Designing a Minibinder Against Ribonuclease VapC

The target was the bacterial ribonuclease VapC.

Target sequence: MRAVLDVNVLVSALLSRGGTPAQIVSSWLTGEFELVVSEALIAELERALEYPKVRTRIPAEDAAAYVELLREGAVAAADPPMPPRRSPDPGDDYLLALAEAQKAVLVTGDQHLLELVARFPIRTPRAFLEGLQGPSAE

Starting binder sequence: MTAFKEFVKLVKKTKDPEELVKILKRFLKKFGGKRIYIIFFEIELERLAERGEISEEVFEALEDLLDEFLEELEEENQ

Predicted structure:
Amino acid sequence: MRAVLDVNVLVSALLSRGGTPAQIVSSWLTGEFELVVSEALIAELERALEYPKVRTRIPAEDAAAYVELLREGAVAAADPPMPPRRSPDPGDDYLLALAEAQKAVLVTGDQHLLELVARFPIRTPRAFLEGLQGPSAE
Amino acid sequence: MTAFKEFVKLVKKTKDPEELVKILKRFLKKFGGKRIYIIFFEIELERLAERGEISEEVFEALEDLLDEFLEELEEENQ
């Protein structure tokens, strides 16, 4: 199974170590699913990790190591040039395009993206994690 | 396969406490300078214990070793 994690899920994994996002990233590290990243996603993650509120909780050294971990361990894919569907936040359209091109589930807590679940394979972090832990799914 | 995945596999297969100590020390020697790996290893140990894939005794022993390792790292940097 392939998944794209939105940037807030990736950041939350470091901010709340007992939370669902942290467990999802740990599941990736143990090989329970394939994580897909792209240059646009990594660039947005790098910007998010530099925000002052995030930097007070995640030191630059840890942020850099996390980005390196993602670059080395995840499946690197090209960003498609045109998103297949617009969300109300156009900054998120690249995630939909990436997930569709890679036949991946998009994992997000963003309600705007979740409203598109009828057209795209989108799951909340909790629903995605439960899907990994529950049935013997491939 | 990542080296993290390989260490988790070894922890799940090993029931001998002395062997588990050696496995953890190898992991920490290779990755202990990057705190991010220790963070996610602790998260995974908790998940394995909750799933019953390692015993509570193994979980507590490994957690104690991680804590000792982190204390040693802080002392070396003083």

All structures and effects on binding described here were computed predictions, not measurements.

1. Ile39Phe/Glu42Met, in the binder's third helix, was predicted to boost binding. Ile39 had packed only against the target's Arg17, whereas the larger phenylalanine also reached Ala13 and Leu14. Glu42 had made no steady contact, but methionine lay against Arg17, whose long hydrocarbon stem can accept nonpolar neighbors. Either substitution could have helped by burying more surface, and this candidate became the baseline.

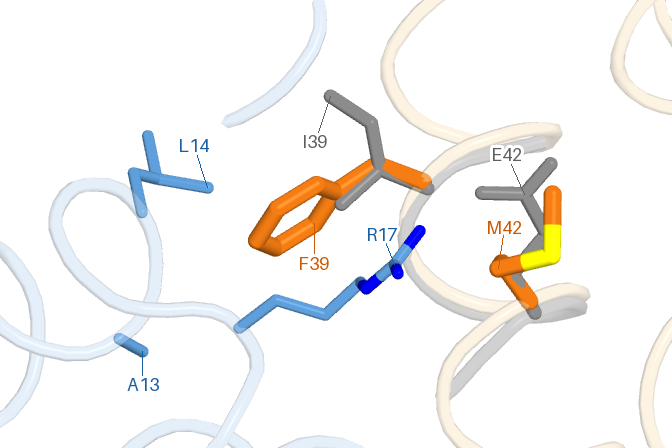
Ile39Phe/Glu42Met beside the target's Ala13, Leu14 and Arg17, with old side chains in gray, new ones in orange and target residues in blue. Only one of the repeated predictions is pictured each time, with dashes for its possible hydrogen bonds; some don't hold up in repeat predictions, and the text doesn't count them.

2. Tyr37Phe/Met42Ala was predicted to diminish binding. Phenylalanine packed against the target's Leu69 as tyrosine had, but alanine scarcely reached Arg17, which methionine had covered. That lost packing was a plausible cause, although the missing tyrosine hydroxyl may also have mattered. The baseline was kept.

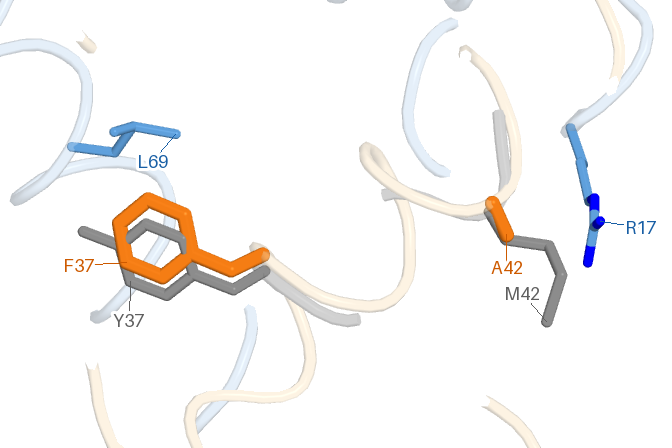
Tyr37Phe/Met42Ala with the target's Arg17 and Leu69.

3. A boost in binding was predicted for Ile36Val/Ile43Val, which shortened two side chains on the third helix. Position 36 exchanged the target's Leu14 for Asp62 while keeping Ala65 and Tyr66. Position 43 kept Arg17 and Ala22 and added Gln23 and Ser26. The smaller side chains may have let the helix settle more snugly, and both were carried forward.

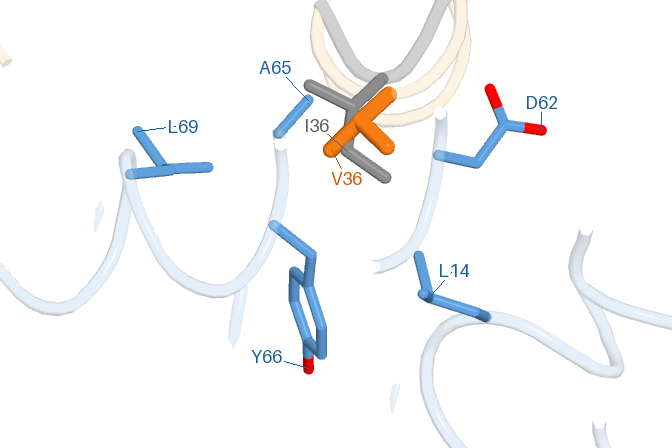
Ile36Val with the target's Leu14, Asp62, Ala65, Tyr66 and Leu69.

4. Glu46Asp/Glu63Met was also predicted to boost binding and became the new baseline. Aspartate preserved the salt bridge that Glu46 had made with the target's Arg17, using a shorter, less flexible side chain. Position 63, in the binder's fourth helix, made no steady contact before or after. The contacts therefore left the gain unexplained.

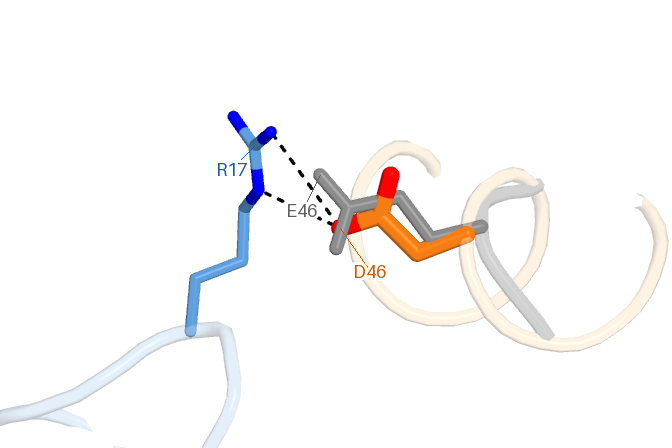
Glu46Asp with the target's Arg17.

5. Lys5Glu/Arg35Ser/Phe39His diminished predicted binding and was set aside. In the binder's first helix, Glu5 touched the target's Thr30 and Gly31 just as lysine had. Arg35 had both packed against Asp62 and formed a salt bridge with it, whereas serine offered only a hydrogen bond. His39 kept Leu14 and Arg17 but replaced packing on Ala13 with a hydrogen bond to its backbone. The new bonds apparently did not repay the lost charge pairing and nonpolar contact.

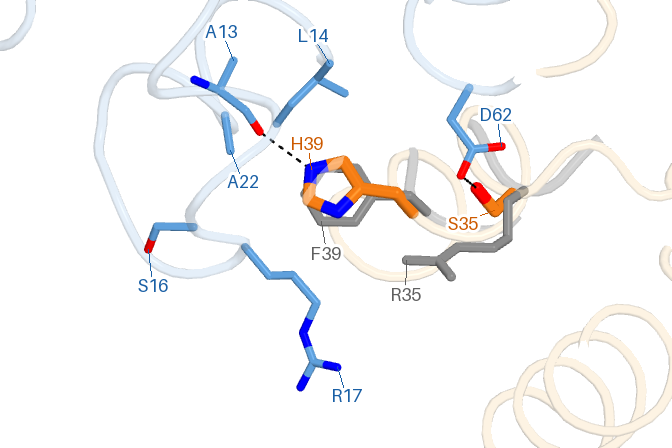
Phe39His and Arg35Ser with the target's Ala13, Leu14, Ser16, Arg17, Ala22 and Asp62.

6. Binding was predicted to diminish with Phe4Tyr/Phe40Leu, so the baseline stood. Position 4 rested on the target's Leu29 with either ring. Phe40, in the third helix, had spanned Leu14, Val25, Leu29 and Tyr66, but leucine reached only Val25 and Leu29. This hydrophobic patch probably needed the breadth of an aromatic ring.

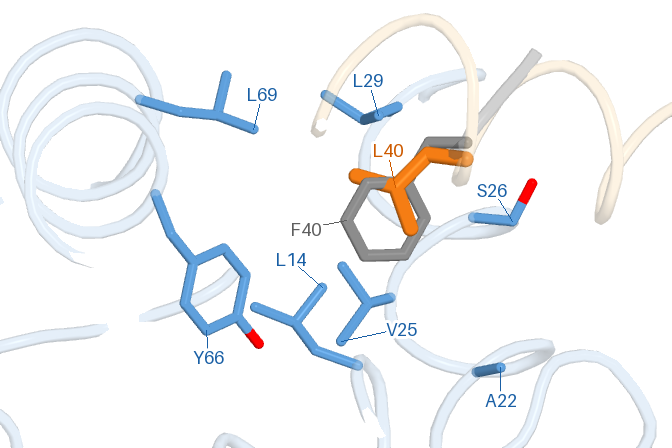
Phe40Leu with the target's Leu14, Ala22, Val25, Ser26, Leu29, Tyr66 and Leu69.

7. Val36Met/Asp46Trp was predicted to diminish binding sharply and was dropped. Methionine kept valine's contacts and added the target's Leu69, but the binder's Tyr37 lost its own hold on that residue. Tryptophan gave up the salt bridge to Arg17 and only grazed Arg17 and Gln23. Packing by the binder's Val8 and Arg35 also disappeared, suggesting that the added bulk had shifted the interface.

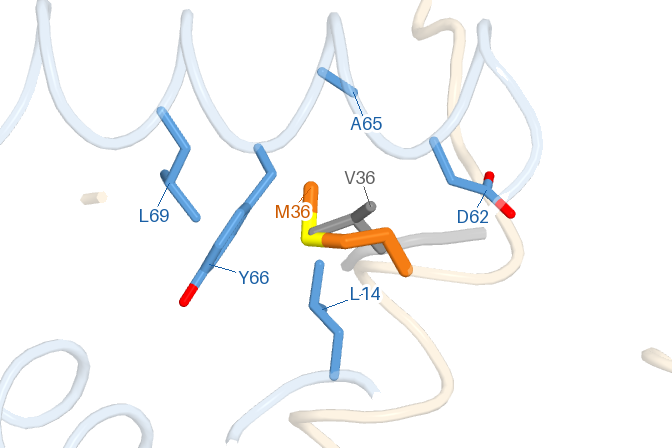
Val36Met with the target's Leu14, Asp62, Ala65, Tyr66 and Leu69.

8. Arg35Met/Arg51Ile likewise greatly diminished predicted binding. Methionine still packed against the target's Asp62 but, being uncharged, could not form the salt bridge. Arg51, farther along the same helix, had only brushed Glu32 and Gln133, and isoleucine made no steady contact. The binder's Arg47 also lost its packing on Gln23 and its hydrogen bond to Ser27. Removing positive charge near acidic target residues was a likely cause, and both arginines were retained.

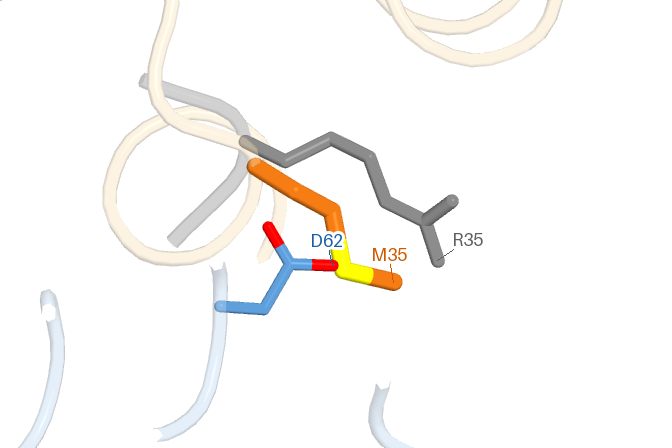
Arg35Met with the target's Asp62.

9. Thr2Asn/Phe31Met was predicted to boost binding and became the baseline. Position 2 lay in the binder's N-terminal loop and position 31 in its second helix. Neither touched the target steadily before or after substitution, so the contacts gave no reason for the improvement.

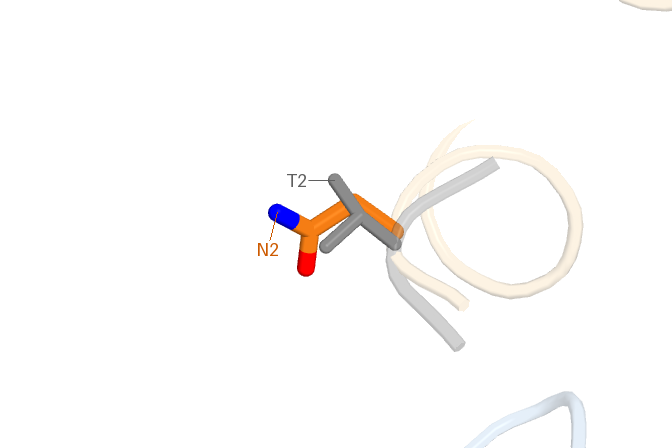
Thr2Asn, with no target residue near enough to be drawn.

10. For Val36Ala/Val43His, predicted binding diminished steeply, and the candidate was discarded. Val36 had packed against the target's Asp62, Ala65 and Tyr66, and Val43 against Arg17, Ala22 and Ser26. No reliable bound arrangement emerged for the candidate, so its contacts could not be read. Alanine may have left a gap, or histidine may have been too bulky and polar for its site.

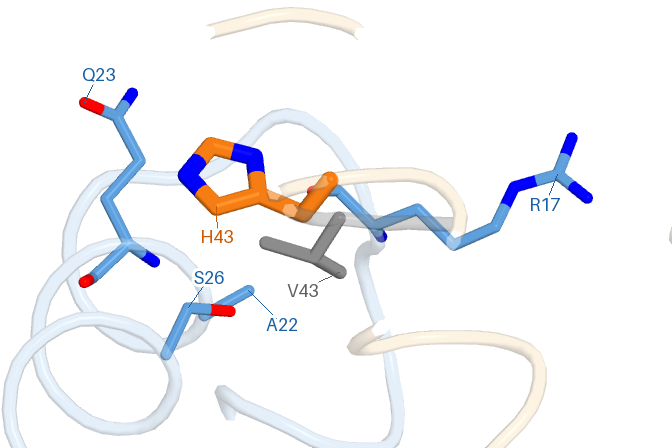
Val43His with the target's Arg17, Ala22, Gln23 and Ser26.

11. Phe39Val/Met63Lys was predicted to diminish binding greatly, leaving the baseline in place. Phe39 had covered the target's Ala13, Leu14, Arg17 and Ala22, whereas valine reached only Arg17. Met63 had grazed Arg17, and lysine made no steady contact. The salt bridges from the binder's Lys34 to Glu68 and from Asp46 to Arg17 were lost, although Arg51 gained one with Glu32. The result again suggested that position 39 needed a large nonpolar ring, but the lysine's charge may have contributed.

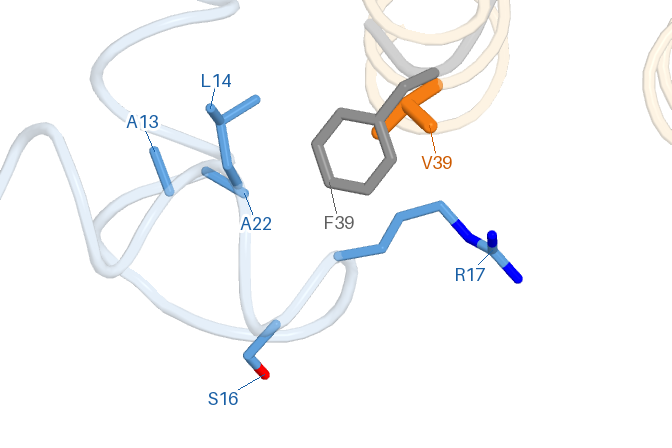
Phe39Val with the target's Ala13, Leu14, Ser16, Arg17 and Ala22.

12. Lys5Glu/Arg35Ser/Phe39His, applied now to the updated baseline, was again predicted to diminish binding and was not kept. Glu5 added the target's Gly31 to its contact with Thr30, but Ser35 reduced the Asp62 salt bridge to a hydrogen bond. His39 bonded to the backbone of Ala13 and lacked phenylalanine's packing on Ala13 and Ala22. The binder's Lys34 also lost its salt bridge. As in candidate 5, the added hydrogen bonds seemed a poor exchange.

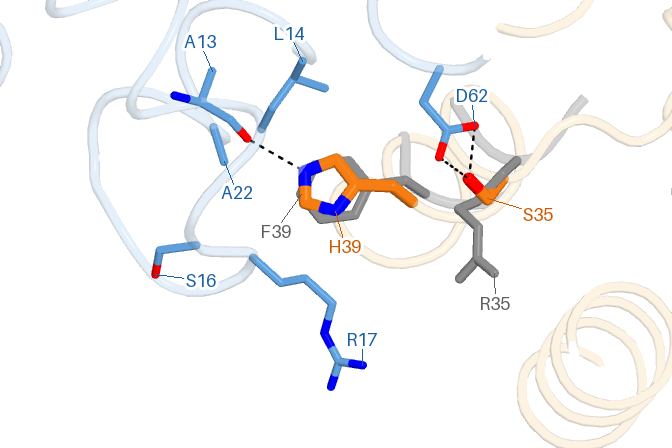
Phe39His and Arg35Ser with the target's Ala13, Leu14, Ser16, Arg17, Ala22 and Asp62.

13. Met1Ile/Met42Gln markedly diminished predicted binding and was rejected. At the binder's N-terminus, methionine had only skimmed the target's Leu69, whereas isoleucine packed against Trp28, Leu29 and Gly73. Gln42 still lay against Arg17. These contacts did not account for the decline, although polar glutamine may have been a poorer packing partner than methionine.

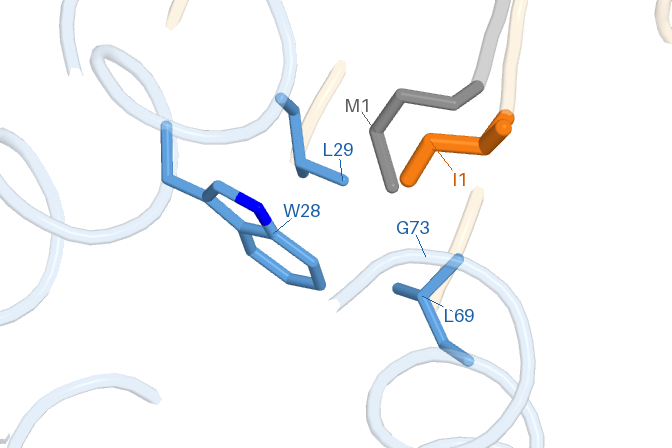
Met1Ile with the target's Trp28, Leu29, Leu69 and Gly73.

14. Lys5Glu/Phe27Leu/Asn77Ser was predicted to boost binding, and all three substitutions were adopted. Glu5 touched the target's Thr30 and Gly31, where lysine had touched only Thr30. Position 27, in the second helix, made no steady contact either way, and Ser77, near the C-terminus, lost asparagine's faint contact with Glu61. The gain could not be assigned to one substitution, but it suggested that the declines in candidates 5 and 12 had come from Arg35Ser, Phe39His or both.

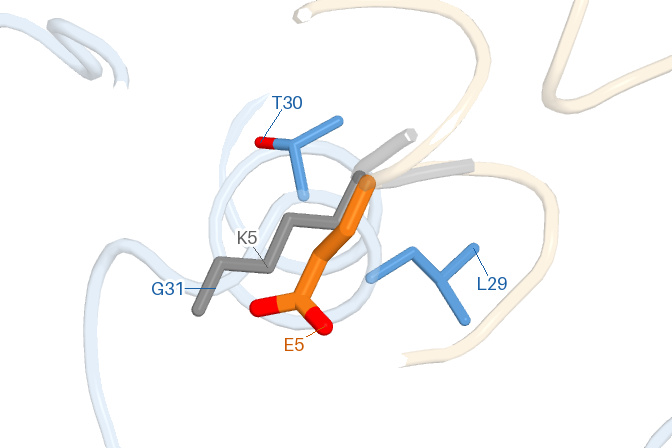
Lys5Glu with the target's Leu29, Thr30 and Gly31.

15. Glu19Lys/Leu45Ala left predicted binding essentially unchanged, and the baseline was retained. These positions, in the binder's second and third helices, made no steady target contact in either form, which may explain why a charge reversal and a truncation were tolerated.

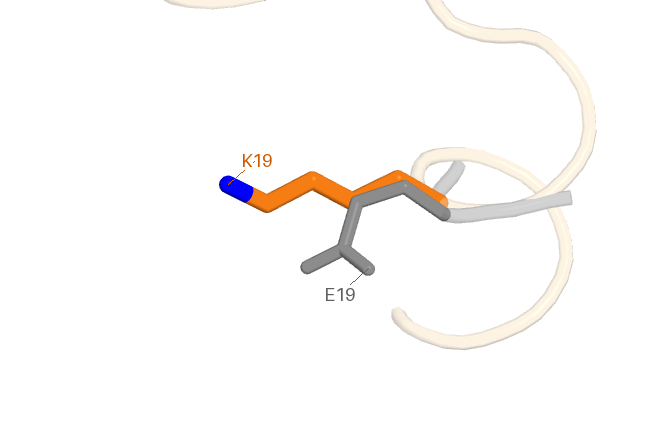
Glu19Lys, with no target residue close enough to show.

16. No appreciable change in binding was predicted for Glu6Arg/Ile23Glu, which was not adopted. Neither the old nor the new side chains, in the binder's first and second helices, engaged the target steadily, consistent with the neutral outcome.

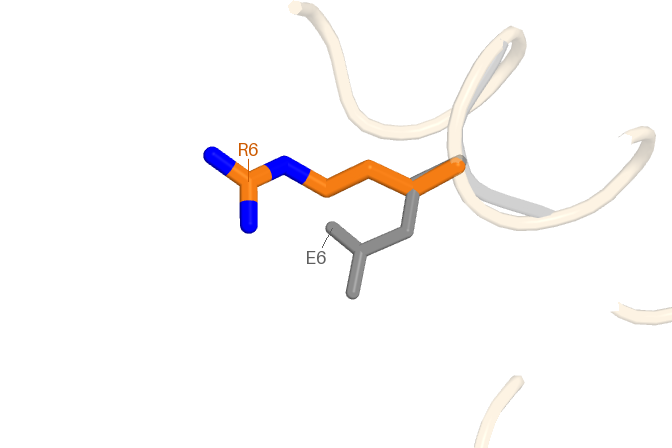
Glu6Arg, with no target residue within drawing range.

Candidate 14 was the best design overall. Its interface was modelled with confidence, and it was predicted to bind far better than the starting design.

Final binder sequence: MNAFEEFVKLVKKTKDPEELVKILKRLLKKMGGKRVYIFFFMVELDRLAERGEISEEVFEALMDLLDEFLEELEEESQ

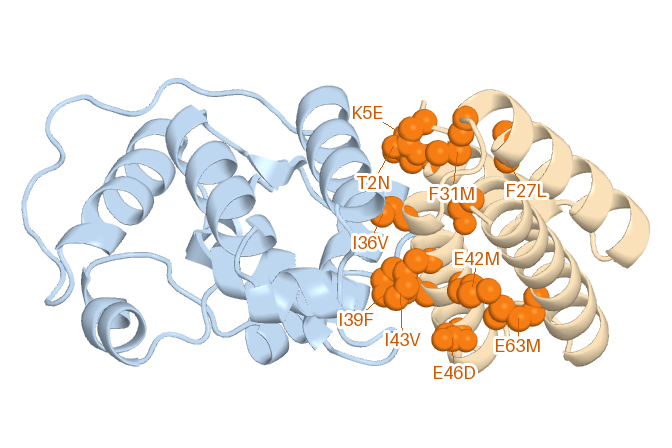
The final complex, with the target in pale blue, the binder in pale orange and side chains that differ from the start as orange spheres.

The predictions favored a binder whose third helix carried most of the interface. At its center, Phe39 covered the target's Ala13, Leu14, Arg17 and Ala22, while Phe40 spanned Leu14, Val25, Leu29 and Tyr66. Compact valines suited flanking positions 36 and 43. The target's Arg17 was best met by nonpolar Met42 together with acidic Asp46.

Polar contacts surrounded this core. The binder's Lys34, Arg35 and Arg47 paired with the target's Glu68, Asp62 and Glu32, respectively, and Glu44 and Arg47 formed hydrogen bonds to Ser26 and Ser27. From the first helix, Phe4, Glu5 and Val8 covered the target's Leu29 to Gly31, and nearby Asn2 bonded to the backbone of Leu29 in the final model.

Substitutions were always made in groups, so preferences at single positions remained inferences. With that caution, the predictions argued against shrinking either central phenylalanine, making position 39 polar, shortening Met42 or making it polar, moving away from valine at 36 and 43, and removing the charge at 35 or 46.